# Fitting a minibinder to a saposin domain

Our target was the saposin B-type domain of mouse proactivator polypeptide-like 1. Its site was a largely helical surface, rich in leucine and valine, with a few charged residues among them.

Here is the target: LGLTCDVCLNLVQELDKWLVTNSTEALISHTLERVCTVVPEPLVQQCITLVDTYSPELVQLMSKVTPEKVCETIKLCGSKR

And here is the starting binder, 73 residues forming two helices: NKKKKELLEFKQKLTEDFQAILKEIADAKKALKKKGKKKKKKIKKKLKKLIEEALAAALLLAFFQIKFDDEDD

Backbone model:
Amino acid sequence: LGLTCDVCLNLVQELDKWLVTNSTEALISHTLERVCTVVPEPLVQQCITLVDTYSPELVQLMSKVTPEKVCETIKLCGSKR
Amino acid sequence: NKKKKELLEFKQKLTEDFQAILKEIADAKKALKKKGKKKKKKIKKKLKKLIEEALAAALLLAFFQIKFDDEDD
Repeated sequence: LGLTCDVCLNLVQELDKWLVTNSTEALISHTLERVCTVVPEPLVQQCITLVDTYSPELVQLMSKVTPEKVCETIKLCGSKR
Repeated sequence: NKKKKELLEFKQKLTEDFQAILKEIADAKKALKKKGKKKKKKIKKKLKKLIEEALAAALLLAFFQIKFDDEDD
């Protein structure tokens, strides 16, 4: 709740800057596919399909939500002020 | 040191959460094939929310890898 939340908020803020600056859709997609290696093999194809399908929407999704909202959505921040 | 340990713990937790969300999506997709029309609508709403959660987690994991993959200087 506390420590994991703080790290998440900082990373999301940095992620927002990174997305705006010089990221290309191809770099984002490639990096996201590497993330799919951390999941069990039955889920790998689902992960790849998800990434390929929604990578353009990810930039818009991240620009619309606050770091607090993102971290709450993925359950790394549970409390609200 | 301590900050690196905190980052590793964060990465582990996020990875576990991401895997759990993907499994929920797979389970929801299976349920869509077996349920009636009214329950399919409820499951599709849950599936949309789960997909948004999975995308956020995946993007954050990808960014973590970009920032910390090359720390092997």

Every structure was computed, and every effect came from comparing predicted interfaces, with nothing measured. Each mutant added several swaps to the best binder so far, which I'll call the incumbent.

## Hydrophobic faces of the two helices

We began with glutamate 6 to isoleucine, leucine 22 to histidine, alanine 62 to leucine and isoleucine 66 to methionine. What these swaps did, basically, was sharply reduce predicted binding. The binder's Leu22 had nestled against the target's Val39, Leu43 and Cys47, and its Ala62 against target Thr31 and Leu32. Polarity at the first spot or bulk at the second may have hurt, but the mutant could not be placed reliably enough to tell.

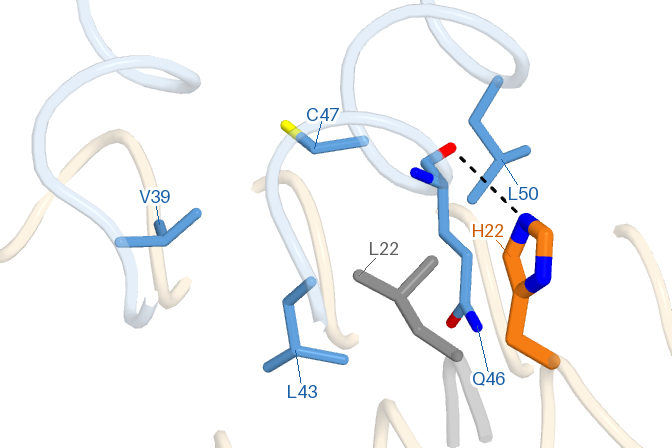
Leucine 22 to histidine beside target Val39, Leu43 and Cys47, with the old side chain gray, the new one orange and target residues blue. These views use one predicted model apiece and draw its polar contacts as dashes; the text follows the consensus of the predictions, so the two can differ.

Next came glutamate 6 to methionine, leucine 55 to valine and leucine 61 to tyrosine. This mutant was predicted to lose affinity. Binder Leu55 had spanned the target's Leu50, Tyr54 and Leu58, whereas the shorter valine reached only Leu58. Binder position 61 also traded target Val35 for Val38, so either change could have loosened the fit.

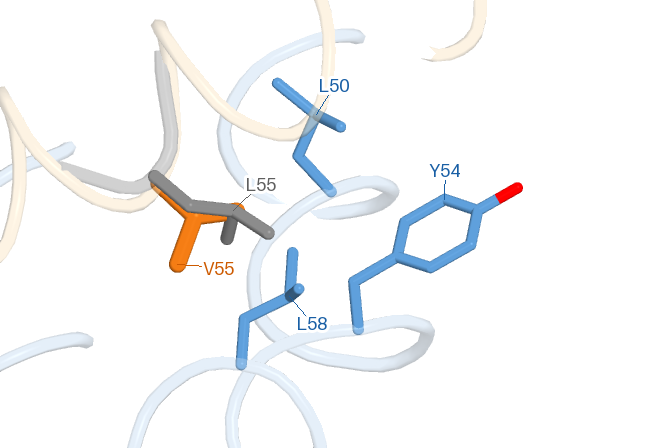
Leucine 55 to valine, with target Leu50, Tyr54 and Leu58.

## The middle of the second helix

After lysine 29 to glutamate, isoleucine 51 to arginine and alanine 56 to methionine, modelled binding improved, and this mutant became the incumbent. Binder Ala56 had only grazed the target, but methionine reached the target's Leu61, Val65, Val70 and Thr73. Arginine kept isoleucine's partners, target Leu50 and Tyr54, and position 29 stayed peripheral. A flexible, greasy side chain filling spare room was a plausible explanation, although that swap was never tested alone.

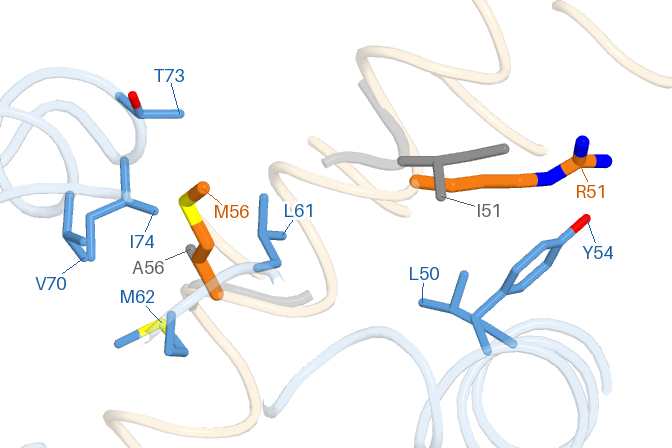
Alanine 56 to methionine and isoleucine 51 to arginine, with target Leu50, Tyr54, Leu61, Val70 and Thr73.

Under aspartate 17 to asparagine, alanine 26 to methionine, leucine 55 to lysine and glutamine 65 to arginine, predicted affinity held steady, so the incumbent stayed. The lysine lay along the target's Leu50 and Leu58 and formed a salt bridge with its Glu57, which may be how a charge was tolerated there. The new arginine sat near target Arg34, where repulsion could have offset any gain.

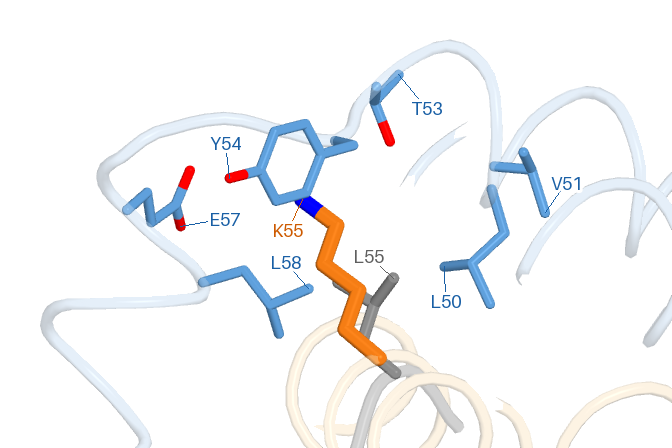
Leucine 55 to lysine, with target Leu50, Glu57 and Leu58.

Then we had glutamate 6 to valine, glutamine 19 to threonine, leucine 59 to alanine and glutamine 65 to methionine. What they did was boost predicted binding slightly, and all four were carried forward. Methionine settled against the target's Arg34 and Val35, which glutamine had scarcely reached. Yet alanine gave up target Leu15, Leu32 and Met62, and threonine lost a hydrogen bond to the backbone of target Val38. The contacts did not fully explain the gain.

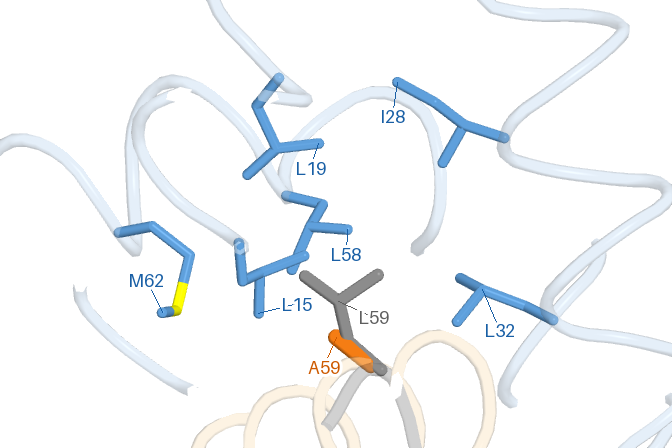
Leucine 59 to alanine, with target Leu15, Leu32, Leu58 and Met62.

## Where the target's two ends meet

The mutant with valine 6 to alanine, aspartate 17 to asparagine, alanine 31 to glutamate and phenylalanine 64 to tyrosine was predicted to keep the incumbent's affinity, and was set aside. Asparagine hydrogen-bonded to the backbone of target Ile74 and Lys75, while tyrosine largely lost phenylalanine's contact with target Leu11. New hydrogen bonds often buy little, because they replace bonds to water.

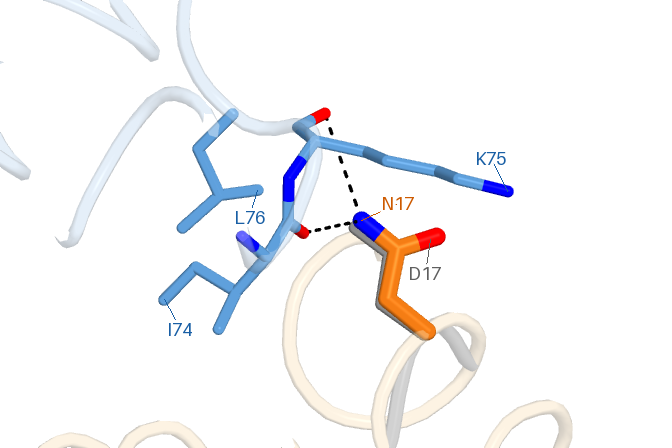
Aspartate 17 to asparagine, with target Ile74, Lys75 and Leu76.

After phenylalanine 10 to glutamine, leucine 22 to tyrosine, leucine 60 to valine and alanine 62 to isoleucine, computed binding deteriorated. The binder's Phe10 had bridged both ends of the target chain, covering Thr4, Val7, Cys8, Leu11 and Leu76. Glutamine gained a backbone hydrogen bond but let go of target Cys8 and Leu11, and the tyrosine left target Val39 and Leu43. Lost hydrophobic packing was a likely cost in both places.

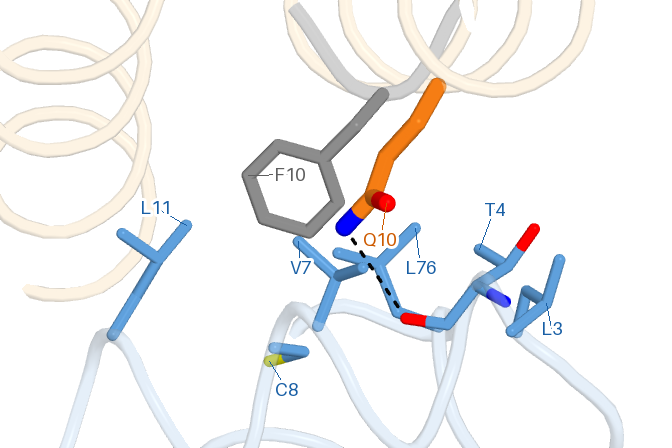
Phenylalanine 10 to glutamine, with target Thr4, Val7, Cys8, Leu11 and Leu76.

## Around the target's Leu58

Under threonine 15 to tryptophan, glutamate 52 to tryptophan, leucine 55 to tyrosine and alanine 59 to tyrosine, predicted affinity went down. The rings found plenty to touch, with binder Tyr59 reaching target residues including Leu15, Ile28 and Tyr54. But the binder's Arg51 lost its contact with target Leu50 and the hydrogen bond it had by then formed to target Tyr54. Perhaps the added bulk displaced a better arrangement.

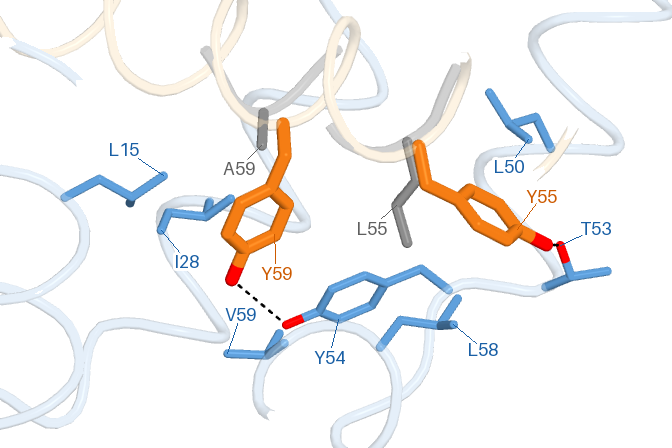
Alanine 59 to tyrosine and leucine 55 to tyrosine, with target Leu15, Ile28, Thr53, Tyr54 and Leu58.

Another mutant combined leucine 22 to serine, glutamate 52 to valine, leucine 55 to tyrosine and phenylalanine 63 to tryptophan. What this did, basically, was weaken modelled binding. Tryptophan kept phenylalanine's partners, but the small, polar serine surrendered leucine's packing and made only a backbone hydrogen bond with target Gln46. And once again, with tyrosine at 55, binder Arg51 came away from target Leu50 and Tyr54.

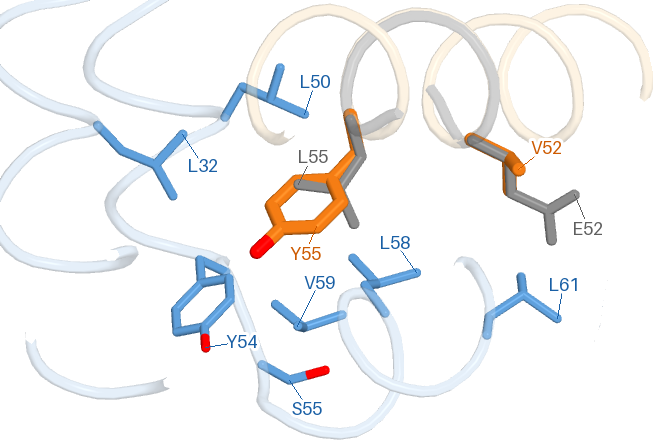
Leucine 55 to tyrosine and glutamate 52 to valine, with target Leu32, Tyr54, Leu58 and Leu61.

## The far end of the second helix

The mutant carrying alanine 26 to valine, isoleucine 66 to methionine and phenylalanine 68 to tyrosine was predicted to match the incumbent's affinity, and did not replace it. Valine picked up target Gln46, methionine exchanged target Thr31 for Trp18, and either ring at 68 merely brushed target Leu11. It looked like an even trade.

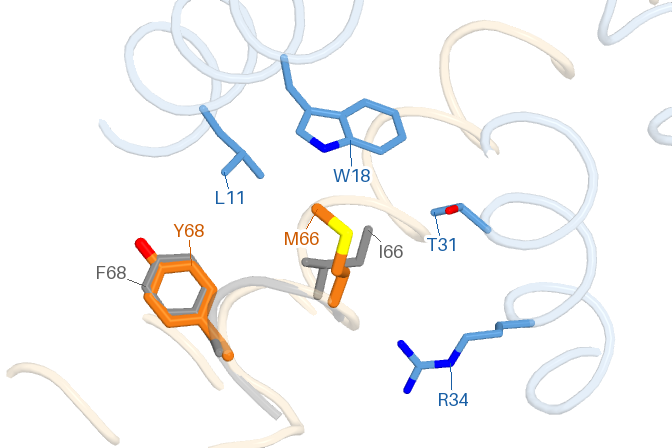
Isoleucine 66 to methionine and phenylalanine 68 to tyrosine, with target Leu11, Trp18 and Thr31.

After lysine 13 to glutamate, lysine 23 to glutamine, leucine 60 to valine and isoleucine 66 to glutamate, computed binding remained comparable, and the incumbent stood. Position 60 switched from the target's Leu11 and Val12 to its Ile74. Binder Glu66 formed a salt bridge with target Arg34, possibly balancing the lighter contact with target Leu76 and Leu43 once the lysines were gone.

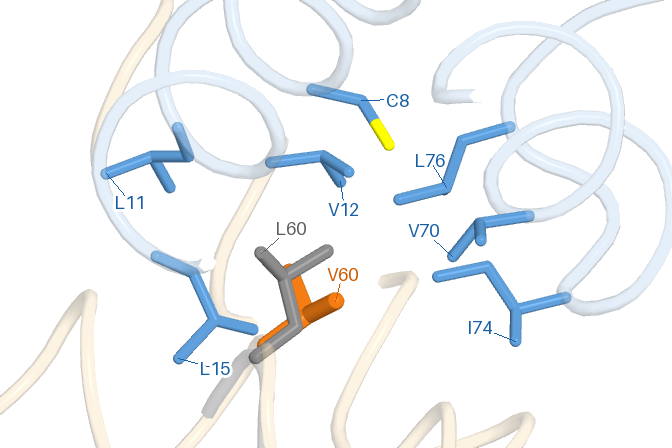
Leucine 60 to valine, with target Leu11, Val12 and Ile74.

Under alanine 59 to tryptophan, leucine 61 to methionine, isoleucine 66 to leucine and lysine 67 to glutamate, expected affinity held level, and nothing was kept. Tryptophan reached across to the target's Thr24, Leu27, Ile28 and Leu32, so a large ring could fit at 59. Reversing the charge at 67, however, removed a salt bridge with target Glu14. Those effects may have cancelled.

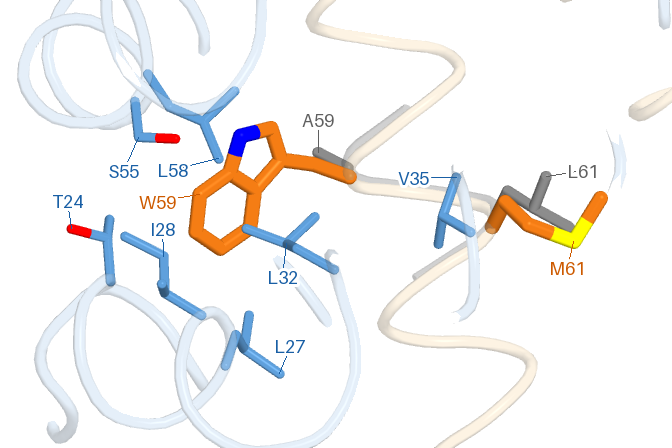
Alanine 59 to tryptophan and leucine 61 to methionine, with target Leu27, Ile28, Leu32 and Val35.

## The first helix and the edges of the site

Next were valine 6 to glutamate, leucine 14 to proline, aspartate 17 to asparagine and arginine 51 to isoleucine. What these did was lower predicted binding. Proline tends to disrupt helices, which could explain why nearby binder Phe10 lost the target's Thr4, Cys8 and Leu11. Glutamate also let go of target Leu3, and isoleucine rested on target Tyr54 without arginine's hydrogen bond, so the blame could have been shared.

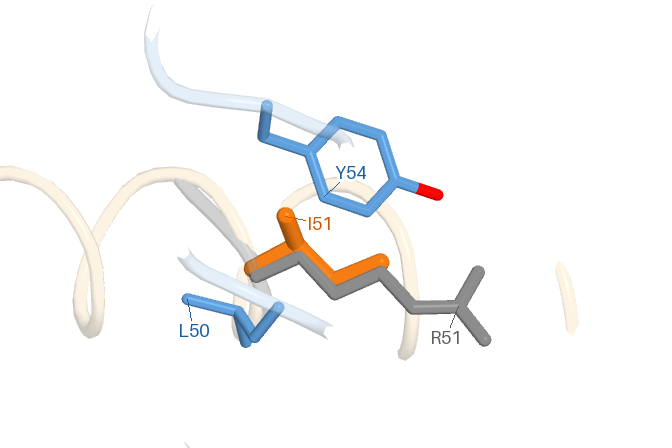
Arginine 51 to isoleucine, with target Leu50 and Tyr54.

The mutant with alanine 26 to valine, lysine 35 to alanine, leucine 60 to valine and phenylalanine 68 to tyrosine was predicted to gain a little affinity, and became the incumbent. Binder Val26 met target Gln46, binder Val60 met target Ile74, and binder Met65 added target Val38. Three of these swaps had already appeared in neutral mutants, and the fourth, in the loop at 35, made no lasting contact. The source of this small gain stayed unclear.

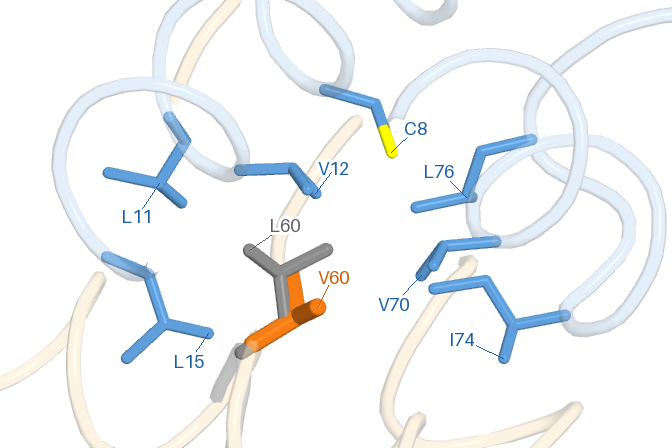
Leucine 60 to valine, among target Leu11, Val12, Val70 and Ile74.

After lysine 2 to serine, lysine 23 to glutamine and lysine 39 to aspartate, modelled binding remained much the same, and the incumbent stayed. Binder positions 2 and 39 had no consistent partner before or after. Glutamine only skimmed target Leu43, which binder Leu22 also lost, suggesting that this particular contact was dispensable.

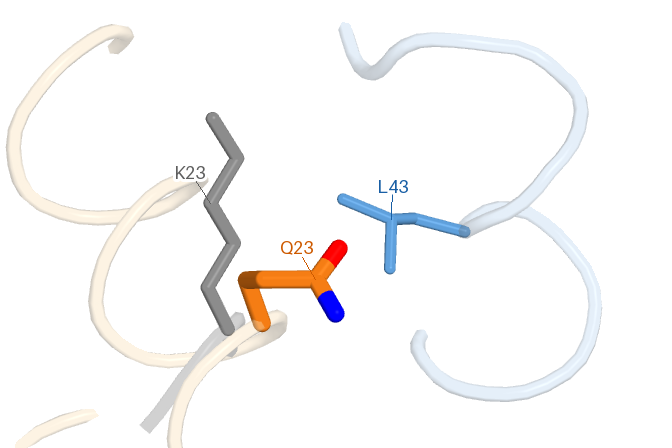
Lysine 23 to glutamine, with target Leu43.

## The interface as a whole

The best design was therefore the mutant that brought in Val26, Ala35, Val60 and Tyr68, on top of the earlier Val6, Thr19, Glu29, Arg51, Met56, Ala59 and Met65. Its predicted binding was far better than the starting binder's, although confidence in its interface was only moderate.

Here is its sequence: NKKKKVLLEFKQKLTEDFTAILKEIVDAEKALKKAGKKKKKKIKKKLKKLREEALMAAAVLAFFMIKYDDEDD

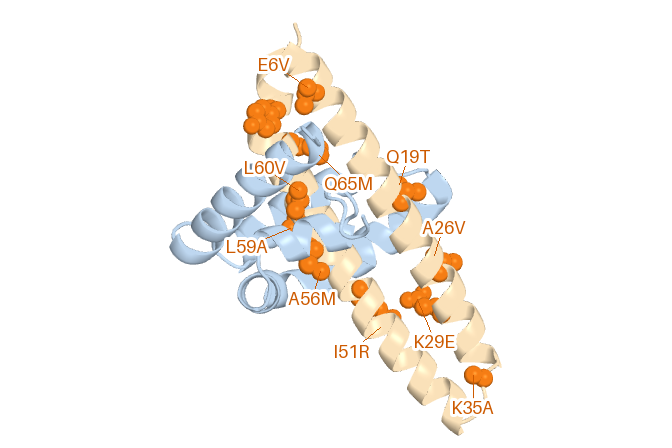
The final complex, with the target pale blue, the binder pale orange and side chains that differ from the start as orange spheres.

So what did this target want? With the caution that swaps always came in groups, the predictions favored broad hydrophobic contact from both helices. On the binder's first helix, that meant aromatic Phe10 across the target's two ends, with Phe18 and Leu22 against target Val39 and Cys47.

On the second helix, they favored arginine at 51 to hydrogen-bond with target Tyr54, leucine at 55 against target Leu58, and long, flexible methionines at 56 and 65. The binder's Phe63 supplied a ring beside target Leu15 and Trp18, and its Lys67 a positive charge for target Glu14. Positions 59 and 66 appeared more forgiving.

The things to avoid, by these predictions, were those that travelled with the losses: histidine, serine or tyrosine at binder position 22, glutamine at 10, valine or tyrosine at 55, and proline within the first helix.